# Shaping a minibinder for a Roadblock/LAMTOR2 domain protein

The target, a Roadblock/LAMTOR2 domain-containing protein from Tenacibaculum: MDLKSIISKTNSKAIYLINEDGNILDFYSEENQSNTLKDKTAAFNTAIFNMSSHFLNTFYNAELNEIILKSNTQNIILIKHKQYIIALLSDENLNISLIELILKKEFNH

The starting minibinder, 76 residues long: DVDFHFDPNKTKEYLFEIPGGILVHIIAYIDEDEDGEEMLVFIATFEDPKGEETTVKFRIVADGNRAIIEPEFIPN

Co-folded model of the target and the binder:
Amino acid sequence: MDLKSIISKTNSKAIYLINEDGNILDFYSEENQSNTLKDKTAAFNTAIFNMSSHFLNTFYNAELNEIILKSNTQNIILIKHKQYIIALLSDENLNISLIELILKKEFNH
Amino acid sequence: DVDFHFDPNKTKEYLFEIPGGILVHIIAYIDEDEDGEEMLVFIATFEDPKGEETTVKFRIVADGNRAIIEPEFIPN
Repeated sequence: MDLKSIISKTNSKAIYLINEDGNILDFYSEENQSNTLKDKTAAFNTAIFNMSSHFLNTFYNAELNEIILKSNTQNIILIKHKQYIIALLSDENLNISLIELILKKEFNH
Repeated sequence: DVDFHFDPNKTKEYLFEIPGGILVHIIAYIDEDEDGEEMLVFIATFEDPKGEETTVKFRIVADGNRAIIEPEFIPN
């Protein structure tokens, strides 16, 4: 319910809820995806989030809250929420402030 | 289950397997952009069981508590 509602409100294509170890806790997509693609995406997003977090801590003494990944065909936003990483995929630019507001309502409500 | 600790003065390499027989090779190092700001370079190669490879290069820069990444696909 929550992930499907978030996709609808954000107009994203897929959403992953991932723990710190890279395990998929929940997933929703409007398109069917293979288990291999889901596992690859989760492992990659976790690796890039953890390494980016270490980078910000080391060089800027800052906590990483979000990553914005832009590509020619798809955009990915990774957002840290408590001990989770939430990944949203879209083929259009996403409104970060709107997404953060929606996530607060969906997980803290 | 991968522990990503890196020394900013060294290139780091990680090789692991994820479900489905996918091999993942990650190279990470610190570089500088044209303005002299540190960036994390992250090169990921995925090899499926048939031996097909996909390589993506990420340049990661800080913007407060946010990281901005523009991936570049590298031809085989």

The site on the target combined a helical surface, including K40, F44, I48, M51, H54, F55 and F59, with a strand running from E66 to S71. All structures and binding effects here were computed, and experiments would be needed to confirm them. Each variant was ranked against the parent sequence, meaning the best design up to that point, and every substitution was in the binder.

## 1. G64→M

G64→M weakened the modelled interaction. Methionine may have restricted a loop that relied on glycine's flexibility, but neither design had a reliable placement on the target.

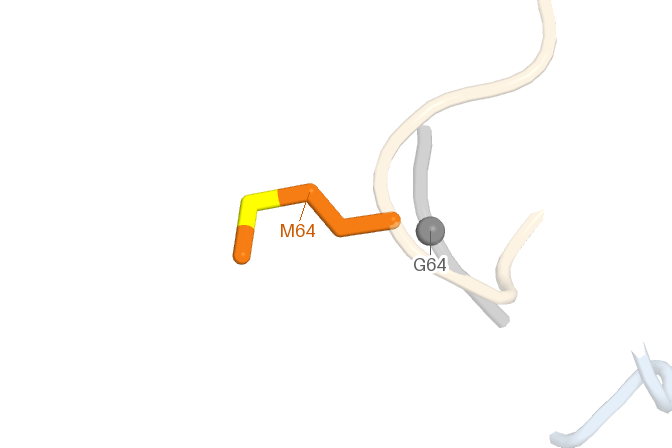
G64→M, with old side chains gray, new ones orange and target residues blue, although none is near enough to appear here. Only one of the repeated predictions is pictured each time, with dashes for its possible hydrogen bonds; some don't hold up in repeat predictions, and the text doesn't count them.

## 2. D1→E + F42→N

D1→E + F42→N was predicted to destabilize the complex. The pair lengthened the N-terminal acid and made an aromatic position in strand 3 polar. The binding geometry remained uncertain, so contacts offered no explanation.

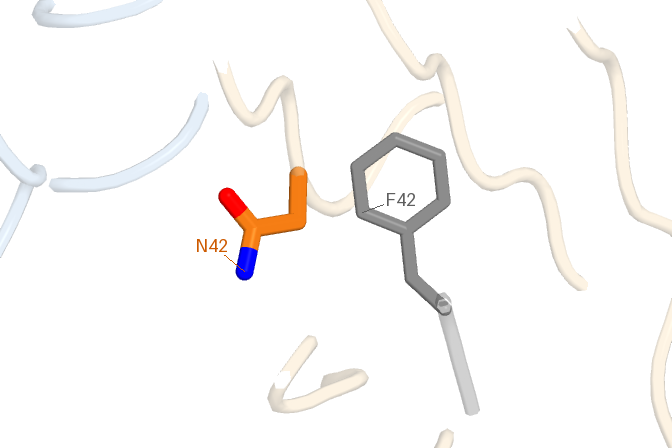
F42→N, with the old binder superimposed on the new pose and no target residue within drawing range.

## 3. F46→Y + I60→L

With F46→Y + I60→L, the modelled interaction got weaker. A ring in strand 3 gained a hydroxyl, and a side chain in strand 4 changed its branching. Their effects could not be separated, and no dependable interface emerged.

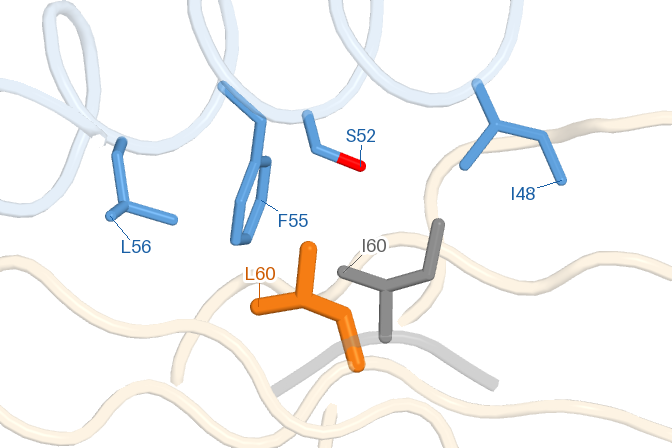
I60→L beside target I48, S52, F55 and L56.

## 4. I22→R

I22→R lowered the predicted stability of the complex, so the starting design remained the parent sequence. A long, positive side chain replaced a hydrophobic one in strand 2, but the binder's position was too uncertain to show why that mattered.

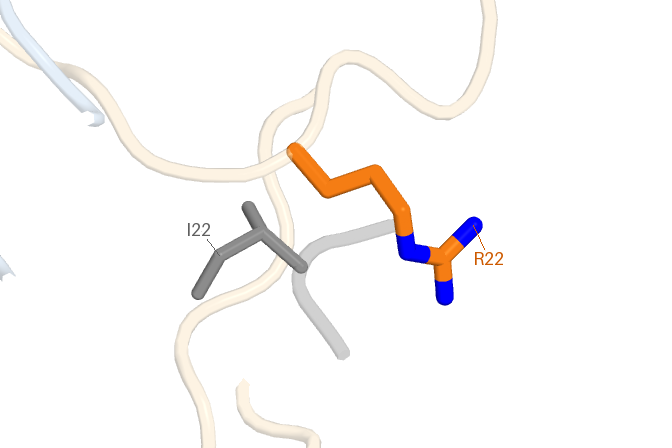
I22→R, with the old binder overlaid on the new pose and no target residue near enough to show.

## 5. E38→P + I69→V

E38→P + I69→V made the modelled interaction far stronger, and this variant became the parent sequence. The binder now took a defined position. Its P38, in strand 3, rested against target F55 and F59. Its V69, in strand 5, nestled among target I48, I67 and L69 and hydrogen-bonded, backbone to backbone, with target I68.

Proline's nonpolar ring plausibly suited the aromatic patch better than a charged glutamate, while the smaller valine may have let the two strands fit together. Neither substitution could be credited alone.

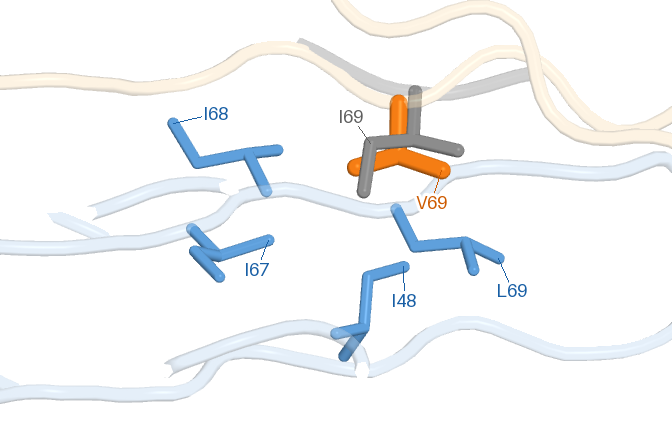
I69→V among target I48, I67, I68 and L69.

## 6. I18→Q

I18→Q was predicted to stabilize the complex greatly and was carried forward. In strand 1, isoleucine had leaned on target K40. Glutamine instead touched target A43 and hydrogen-bonded to the backbone of target D21. Its amide offered a bond that isoleucine's side chain could not, which probably helped anchor this edge.

Elsewhere, binder F4 shifted from target A47 to H54, and binder F6 gained target F55 and T58, while binder P8 left target T58 and F59.

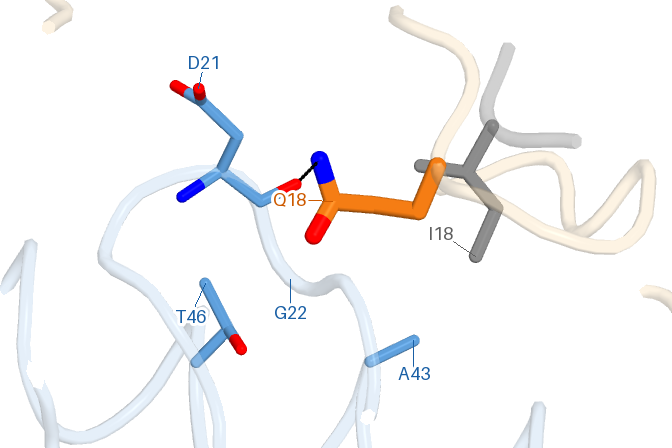
I18→Q near target D21, G22, A43 and T46, with the old binder overlaid on the new pose.

## 7. L40→M + A67→I

L40→M + A67→I gave a weaker modelled interaction and was dropped. In strand 3, methionine met target M51 and F55, as leucine had. In strand 5, isoleucine kept the backbone pairing and reached target S52, L56, L64 and I67. However, binder V69 lost target I48 and I67, suggesting that the added bulk displaced useful packing nearby.

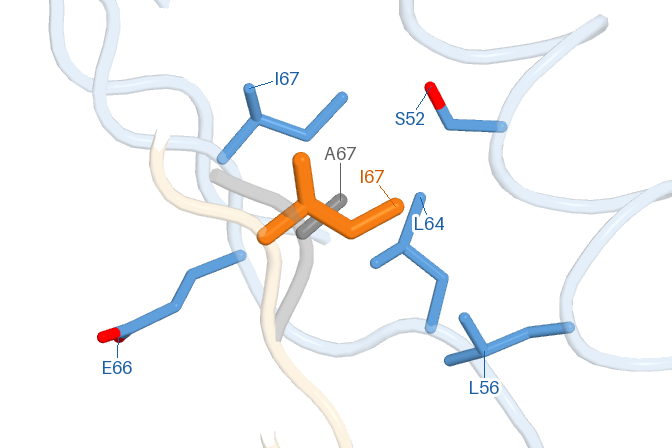
A67→I with target S52, L56, L64, E66 and I67.

## 8. F58→A

F58→A destabilized the modelled complex and was not kept. The ring in strand 4 had covered target F44 and I48, whereas alanine only grazed I48. A methyl group was probably too small to cover this hydrophobic patch.

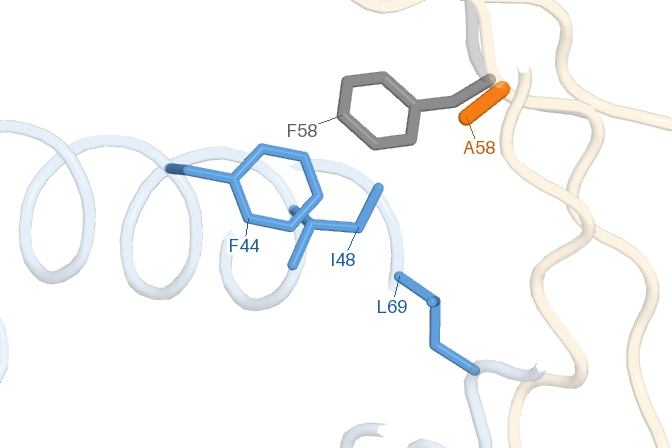
F58→A facing target F44, I48 and L69.

## 9. E52→D + I68→E

E52→D + I68→E left the modelled interaction essentially unchanged, and the parent sequence stayed. Binder position 52, in strand 4, bonded to target K40 through its backbone, so a shorter acid could serve equally. In strand 5, glutamate gave up most of the packing against target I68, with no evident net cost.

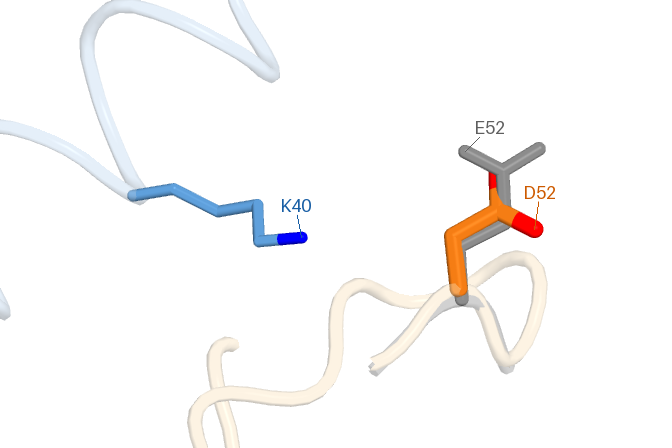
E52→D next to target K40.

## 10. F46→W

F46→W was predicted to destabilize the complex severely and was rejected. From strand 3, phenylalanine had lain across target A43, F44 and A47. Tryptophan kept F44, touched target K40 and bonded to its backbone, but lost both alanines. Binder F6 also lost target F55, T58 and F59. The larger ring may have fitted poorly over the alanines and disturbed packing farther along the helix.

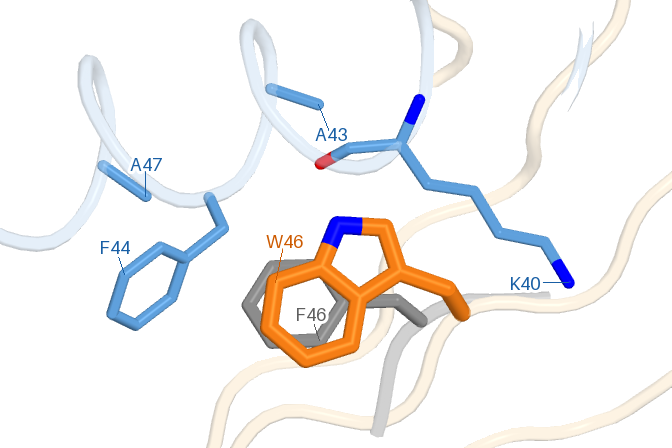
F46→W against target K40, A43, F44 and A47.

## 11. F4→L + A28→N

With F4→L + A28→N, the modelled interaction got far weaker, and neither was retained. In the binder's N-terminal loop, F4 had contacted target M51 and H54, with its backbone bonding to H54. Leucine held only M51, and binder F6 lost target F55 and T58.

Position 28, in binder strand 2, merely brushed target M51 before and after. Losing the histidine contact was a plausible cause, although asparagine might also have unsettled the binder's sheet.

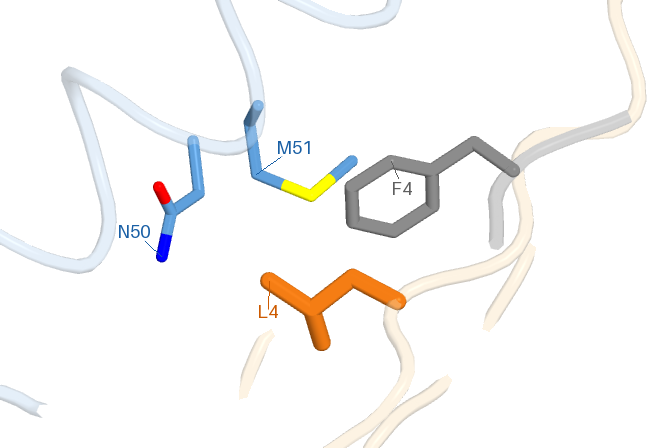
F4→L near target N50 and M51, with the old binder superimposed on the new pose.

## 12. F42→A + P71→A

F42→A + P71→A strengthened the modelled interaction, and both entered the parent sequence. In strand 3, binder A42 kept target M51 but gave up I48. In strand 5, binder A71 kept target L69, lost S71 and gained a backbone hydrogen bond with K70.

Proline lacks the backbone NH that alanine supplies, so extended strand pairing was an attractive explanation, though removing the ring at position 42 may also have contributed.

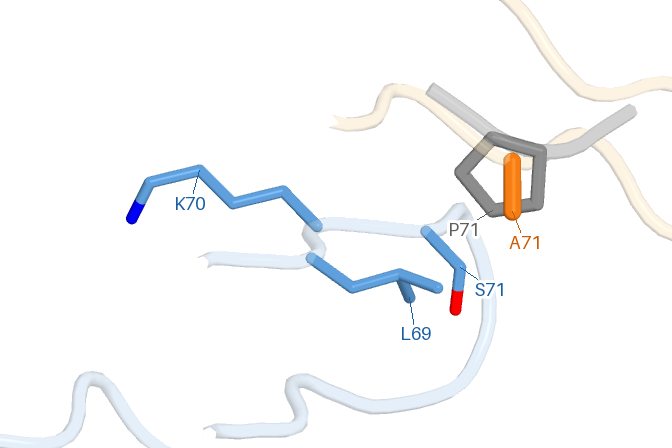
P71→A alongside target L69, K70 and S71.

## 13. E37→K + P38→I

E37→K + P38→I made little difference to predicted stability and was not adopted. In strand 3, lysine lost glutamate's hydrogen bond to target Y60, and isoleucine touched target F55 but no longer F59. The contacts did not explain why these losses were tolerated.

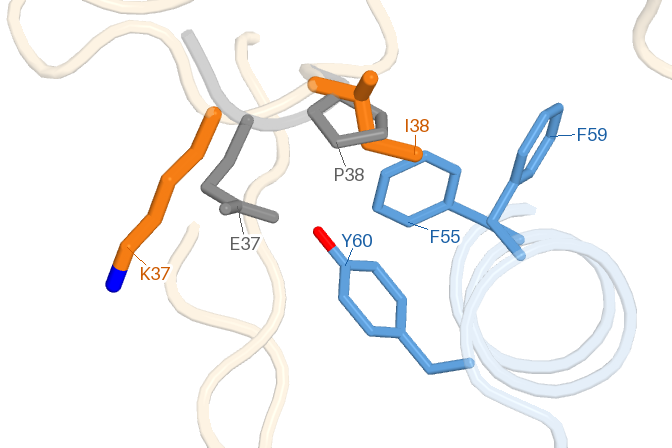
E37→K + P38→I with target F55, F59 and Y60.

## 14. F58→V + N65→H

After F58→V + N65→H, the modelled interaction held level, leaving the parent sequence in place. Valine retained target I48 but lost F44 and M51. In the binder's loop, histidine preserved asparagine's hydrogen bonds to the backbones of target E63, N65 and E66.

Valine may have supplied hydrophobic bulk that alanine had lacked at position 58. A new backbone bond between binder A71 and target N72 could also have compensated.

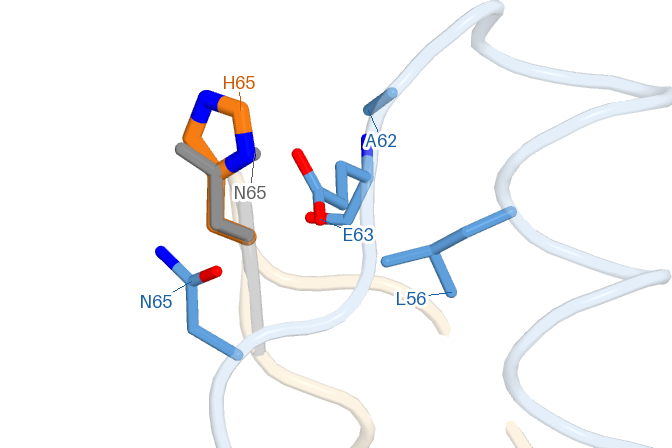
N65→H near target L56, A62, E63 and N65.

## 15. I68→E

I68→E alone was about neutral for predicted binding and was not carried forward. Glutamate again only skimmed target I68, which binder R66 now contacted. The side chain at binder position 68 thus appeared to contribute little.

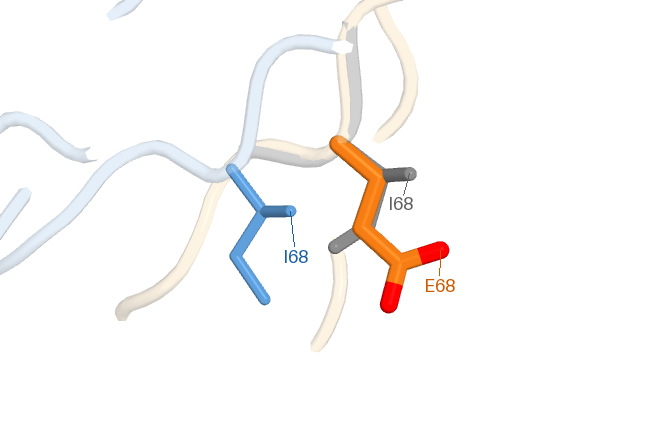
Binder I68→E opposite the target's own I68.

## 16. L40→F + D48→H

L40→F + D48→H was predicted to destabilize the complex and was discarded. Both lay in strand 3. Phenylalanine met the same target M51 and F55 as leucine, while histidine kept target T36 and added K40. Meanwhile, binder F6 lost target M51, and binder Q18 lost its bond to target D21. These indirect losses may have outweighed the added contact.

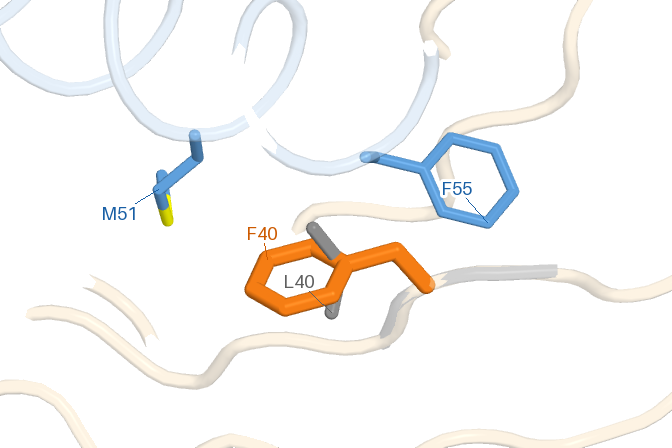
L40→F beside target M51 and F55.

## What the predictions favored

The best design was variant 12, carrying I18→Q + E38→P + F42→A + I69→V + P71→A. Its interface was confidently modelled, and its predicted interaction was far stronger than that of the start.

Its sequence: DVDFHFDPNKTKEYLFEQPGGILVHIIAYIDEDEDGEPMLVAIATFEDPKGEETTVKFRIVADGNRAIVEAEFIPN

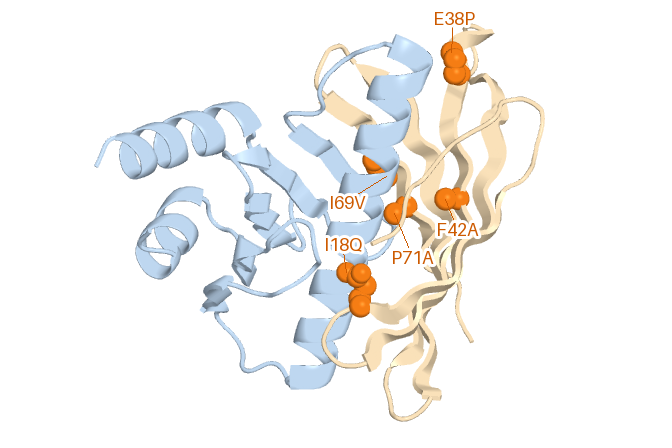
The whole final complex, with the target pale blue, the binder pale orange and side chains that differ from the start as orange spheres.

The predictions favored a binder strand paired with target E66 to K70, with compact side chains at binder A67, V69 and A71 and a free backbone NH at 71. Against the target's helical surface, they favored phenylalanine at binder positions 4 and 46, a hydrophobic residue larger than alanine at 58, and a nonpolar residue at 38 facing target F55. At the rim, they preferred glutamine at binder position 18, within hydrogen-bonding reach of target D21.

Binder positions 52, 65 and 68 tolerated the changes tried. The clearest things to avoid were tryptophan at 46 and alanine at 58, while paired substitutions also cautioned against extra bulk at 40 and 67. Added local contacts repeatedly failed to improve predicted binding when they came with losses elsewhere in the interface.